The target is a domain from a putative Se/S carrier protein-like protein of Anaerococcus. Its binding site spans a helix, neighbouring strands and several loops, and the binder is an antibody Fv, numbered sequentially along each chain. All structures and effects on binding described here are computed, not measured.

Target sequence: MIVITFDTTTDAMMMELFAKANDFPGQLIPIPNFLSASCGLAFKSTLEEDQAKTRLADKQINYAKIYKIEEEKKIPKAKK

Starting design: VH: QVQLVQSGAEVKKPGASVKVSCKASGYTSTLRNISWVRQAPGQGLEWMGVIVYNGKTLYAQKLQGRVTMTTDTSTSTAYMELRSLRSDDTAVYYCARESKRGFDVWGQGTTVTVSS VL: DIQMTQSPSSLSASVGDRVTITCRASEDIFSALSWYQQKPGKAPKLLIYAADKLQTGVPSRFSGSGSGTDFTLTISSLQPEDFATYYCQQDRSFFTFGQGTKLEIK

Problem: Heavy-chain T57 grazes the target's M14, and light-chain F95 packs against its T9. What follows from T57V with F95D?

Solution: The variant comes out behind in the prediction, and the starting design remains the incumbent. No reliable pose emerges. Placing a charge where a ring packed may be costly, but the two substitutions cannot be separated.

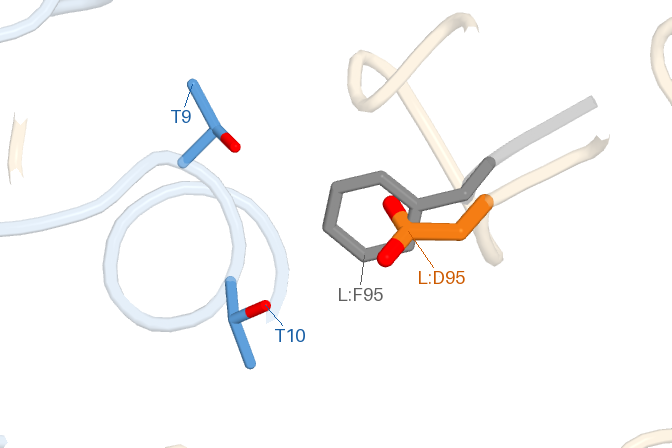
Light-chain F95D beside target T9 and T10, with the old side chain gray, the new one orange and target residues blue. Each close-up shows one of several predicted models, with close polar atoms joined by dashes; the text follows the consensus of the predictions, so the two can differ.

Problem: Heavy-chain E98 packs on target T8 and T10 and hydrogen-bonds to the T9 and T10 backbone and the T10 side chain. Light-chain D91 packs on and hydrogen-bonds to T9. How do E98S and D91Y fare?

Solution: Predicted affinity falls sharply, and the incumbent stays. The complex cannot be placed with confidence. Serine is probably too short to replace glutamate's bonds, and tyrosine may crowd T9.

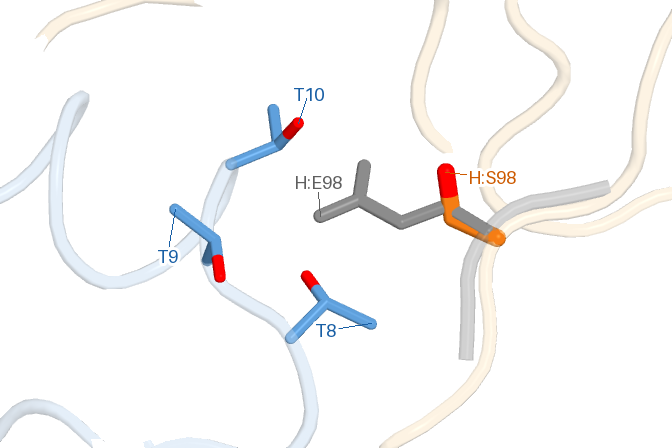
Heavy-chain E98S, laid onto the earlier pose, with target T8, T9 and T10.

Problem: Heavy-chain N33 hydrogen-bonds to target T8, while light-chain S93 only brushes M13. What happens with N33L and S93L?

Solution: Predicted binding is about level, so neither is kept. L33 packs on T8 and T10, L93 packs on M13, and heavy-chain R32 gains a salt bridge to target D11. Lost hydrogen bonds, from heavy-chain positions 33 and 100, may offset these gains.

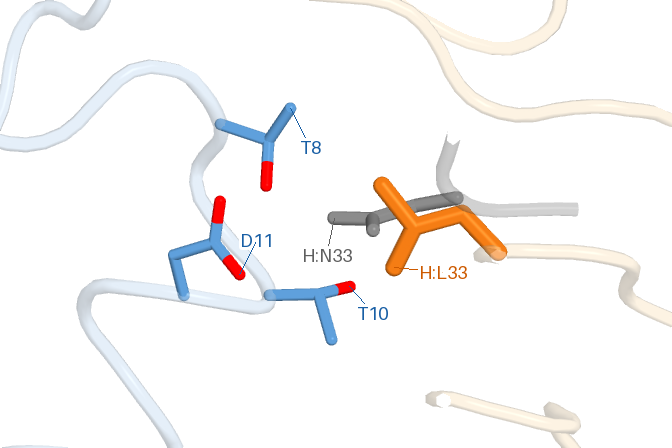
Heavy-chain N33L with target T8, T10 and D11.

Problem: Light-chain F30 rests on target P30 and L41, and light-chain F95 on T9. What is the effect of F30L with F95V?

Solution: The prediction hardly moves, and the incumbent stands. L30 spreads across target L28, I29, P30 and L41, while V95 makes no lasting contact and light-chain F94 leaves M13. The nonpolar strand patch seems to accept an aliphatic side chain as well as a ring.

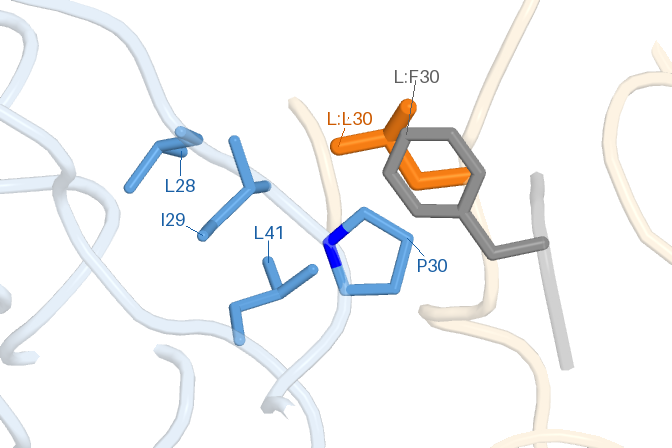
Light-chain F30L with target L28, I29, P30 and L41.

Problem: Heavy-chain N33 bonds to target T8, and heavy-chain Y53 packs against N62. Where do N33H and Y53Q leave the design?

Solution: The pair is predicted to improve binding and becomes the incumbent. H33 hydrogen-bonds to T8 and D11 and packs on both and on T10, while Q53 has no stable partner. Histidine plausibly supplies both the packing leucine offered and the bonding it lacked, though its share is not isolated.

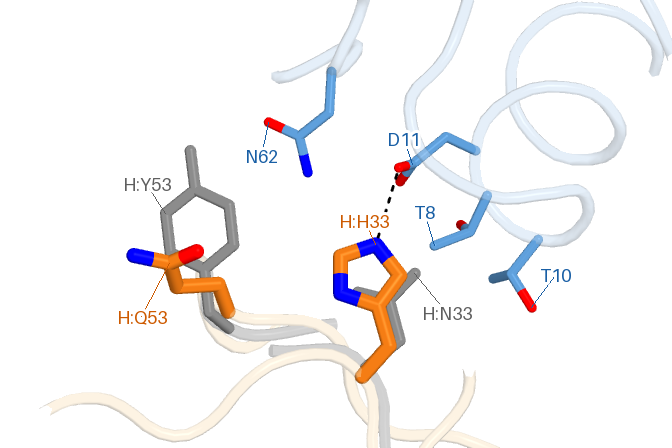
Heavy-chain N33H and Y53Q with target T8, T10, D11 and N62.

Problem: Heavy-chain E98 bonds to target T9 and T10, and light-chain D91 to T9. What do E98Y and D91Y do together?

Solution: They are predicted to impair binding and are dropped. The antibody adopts a different pose, with Y98 merely skimming T10, D11, M14, Q60 and N62, and the Y91 backbone bonding to T10. Losing glutamate's bonds may unseat it, but D91Y accompanies both replacements of E98 and could share the blame.

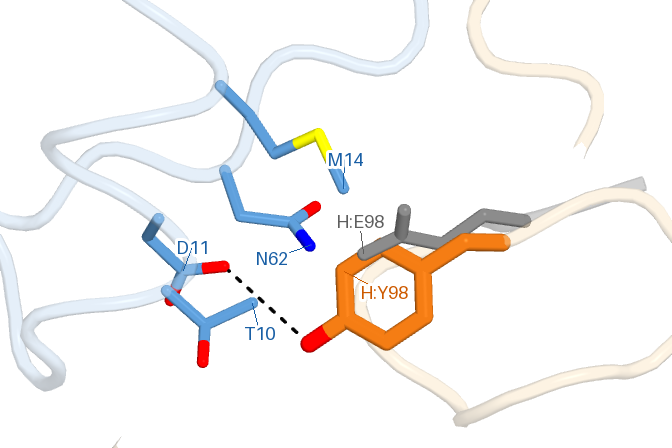
Heavy-chain E98Y, with the old binder laid onto the new pose, beside target T10, D11, M14 and N62.

Problem: Heavy-chain L58 covers target M13, M14 and L17, and light-chain F30 covers I29, P30 and L41. What comes of L58G and F30M?

Solution: Predicted affinity falls, leaving the incumbent in place. G58 loses hold of the helix, whereas M30 keeps the strand contacts and adds L28. The likelier cost is glycine, which has no side chain to cover that greasy helical face.

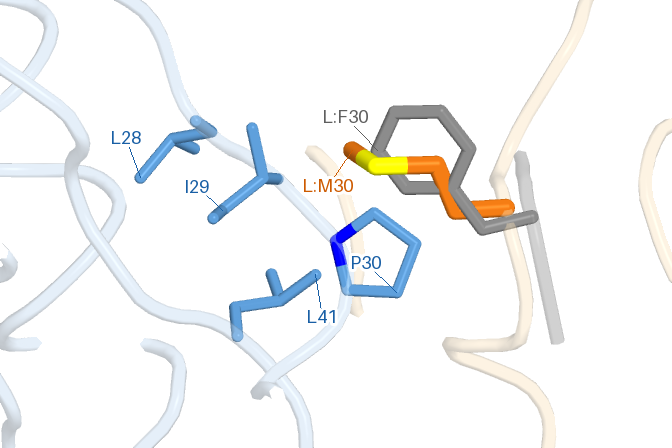
Light-chain F30M with target L28, I29, P30 and L41.

Problem: Heavy-chain V50 packs on target T10, and heavy-chain S99 lightly touches D7 and T8. How does the design respond to V50E and S99D?

Solution: The prediction is essentially unchanged, and the variant is set aside. E50 adds a hydrogen bond to T10, and D99 stays peripheral. Heavy-chain H33 stops packing on T10 and heavy-chain L58 on M14 and L17, which may cancel the gain.

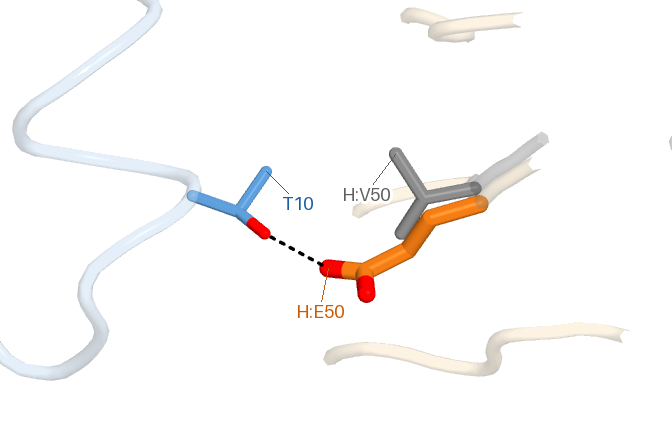
Heavy-chain V50E with target T10.

Problem: Heavy-chain K100 bonds to the target's A37 backbone and packs on S38 and C39. Light-chain F30 lies on I29, P30 and L41. What about K100S with F30Y?

Solution: The result is a tie in the prediction, so the incumbent continues. Of those partners, S100 retains S38, and Y30 retains P30 and L41. Lysine's reach along this loop appears dispensable.

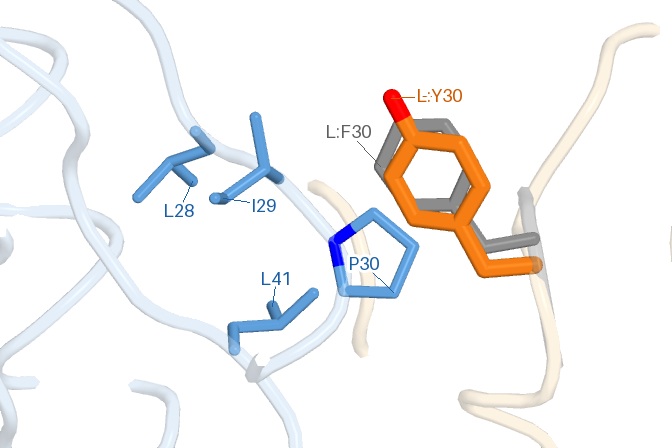
Light-chain F30Y with target L28, I29, P30 and L41.

Problem: Heavy-chain S99 skims target D7 and T8, and heavy-chain K100 reaches A37, S38 and C39. What if S99D and K100S are combined?

Solution: This variant comes out ahead in the prediction and takes over as incumbent. D99 still makes only glancing contact, and S100 packs on S38, so the contacts do not explain the gain. Each substitution was neutral with another partner, so the benefit may need both, or those partners may have masked it.

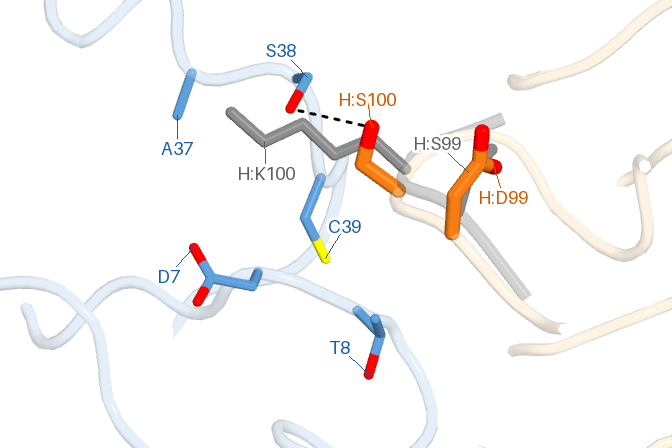
Heavy-chain K100S and S99D with target D7, T8, A37, S38 and C39.

Problem: Light-chain D91 bonds to and packs on target T9, and light-chain F94 packs on M13. What do D91S and F94Y bring?

Solution: Predicted affinity rises, and both are carried forward. S91 packs on T9 without the hydrogen bond, Y94 stays on M13, and heavy-chain K56 gains bonds to the target's K59 and Q60 backbone. A small neutral residue may sit more easily beside T9 than a charged or bulky one, although either substitution could be responsible.

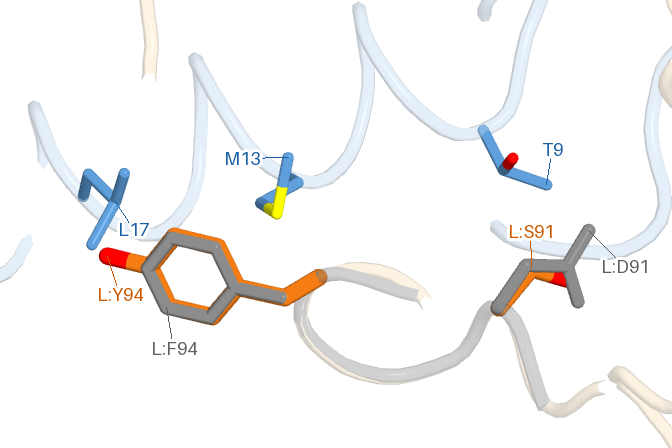
Light-chain D91S and F94Y with target T9, M13 and L17.

Problem: Light-chain F30 spans target L28, I29, P30 and L41, while light-chain R92 forms a salt bridge with E16 and packs on L28. How do F30Y and R92A compare?

Solution: They come out far behind the incumbent in the prediction and are discarded. Y30 holds only P30, and A92 just grazes L41. Heavy-chain K56 and E98 also lose bonds to Q60 and T9, respectively. Since F30Y was tolerated earlier, the missing arginine is the stronger suspect.

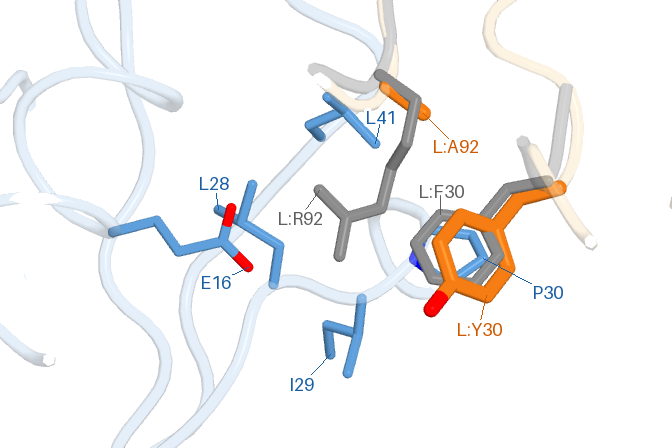
Light-chain F30Y and R92A with target E16, L28, I29, P30 and L41.

Problem: Heavy-chain N54 hydrogen-bonds to the target's Q60 backbone, and light-chain R92 engages E16 and L28. What results from N54T and R92F?

Solution: The pair is predicted to impair binding severely, so the incumbent remains. T54 finds no consistent partner, F92 packs on L41 instead, and heavy-chain K56 loses its bonds to K59 and Q60. Nonpolar bulk apparently cannot replace the charge pairing with E16, though N54T may add to the damage.

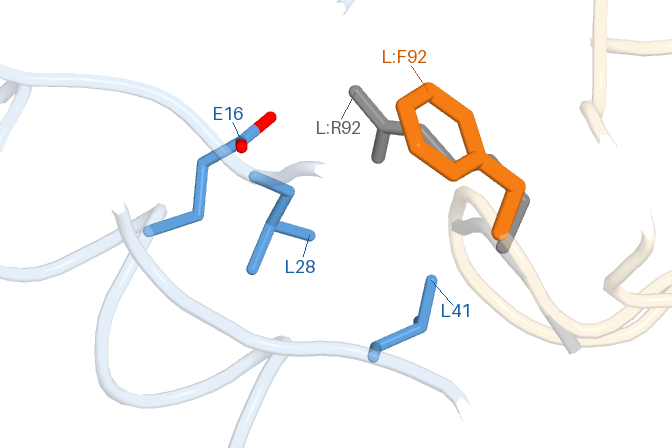
Light-chain R92F with target E16, L28 and L41.

Problem: Heavy-chain Q53 has no regular target contact, and light-chain A32 barely reaches L41. What changes with Q53N and A32L?

Solution: Predicted affinity holds steady, and neither is adopted. N53 hydrogen-bonds to target N62, and L32 packs on G40 and L41. Meanwhile heavy-chain S100 trades its backbone bond with D7 for a bond to S38, and light-chain F30 releases L28. Contacts seem to be redistributed with little net benefit.

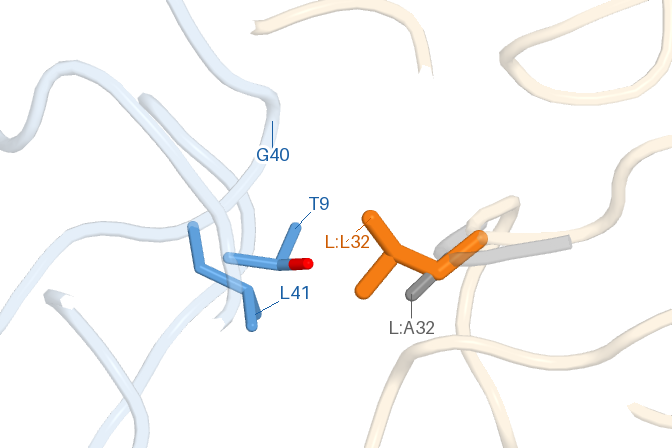
Light-chain A32L with target T9, G40 and L41.

Problem: Light-chain F30 sits on target L28, I29, P30 and L41, and light-chain Y94 on M13. What do F30Y and Y94G yield?

Solution: The variant lands behind in the prediction and is not kept. Y30 loses only L28, while G94 scarcely touches M13. Uncovering the methionine is the probable cost, and glycine may also loosen the loop.

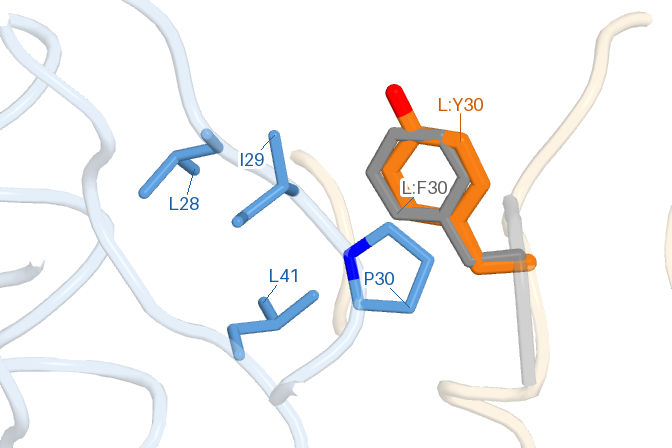
Light-chain F30Y with target L28, I29, P30 and L41.

The best design overall carries heavy-chain N33H, Y53Q, S99D and K100S with light-chain D91S and F94Y. It comes out far ahead of the start in the prediction, with moderate confidence in the modelled interface.

Final design: VH: QVQLVQSGAEVKKPGASVKVSCKASGYTSTLRHISWVRQAPGQGLEWMGVIVQNGKTLYAQKLQGRVTMTTDTSTSTAYMELRSLRSDDTAVYYCAREDSRGFDVWGQGTTVTVSS VL: DIQMTQSPSSLSASVGDRVTITCRASEDIFSALSWYQQKPGKAPKLLIYAADKLQTGVPSRFSGSGSGTDFTLTISSLQPEDFATYYCQQSRSYFTFGQGTKLEIK

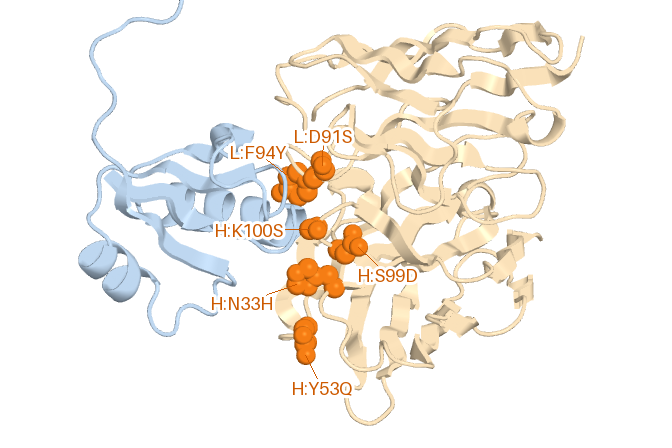
The final complex, with the target pale blue, the binder pale orange and side chains that differ from the start as orange spheres.

What does this target want? Because every round paired substitutions, the lessons are inferences. At target T8 to D11, the predictions favor polar partners: glutamate at heavy-chain 98 to bond with T9 and T10, histidine at heavy-chain 33 to pack and bond with D11, and a small neutral residue at light-chain 91. They favor arginine at light-chain 92 opposite E16, and heavy-chain N54 and K56 bonding to the backbone around Q60.

The nonpolar patches appear to want cover: leucine at heavy-chain 58 and an aromatic at light-chain 94 over the helix, and a hydrophobe such as phenylalanine or leucine at light-chain 30 over the strands. Aspartate and serine at heavy-chain 99 and 100 are favored together, for unclear reasons. The predictions argue against removing light-chain R92 or heavy-chain E98, putting glycine over M13, and placing tyrosine at light-chain 91 or, less certainly, aspartate at light-chain 95.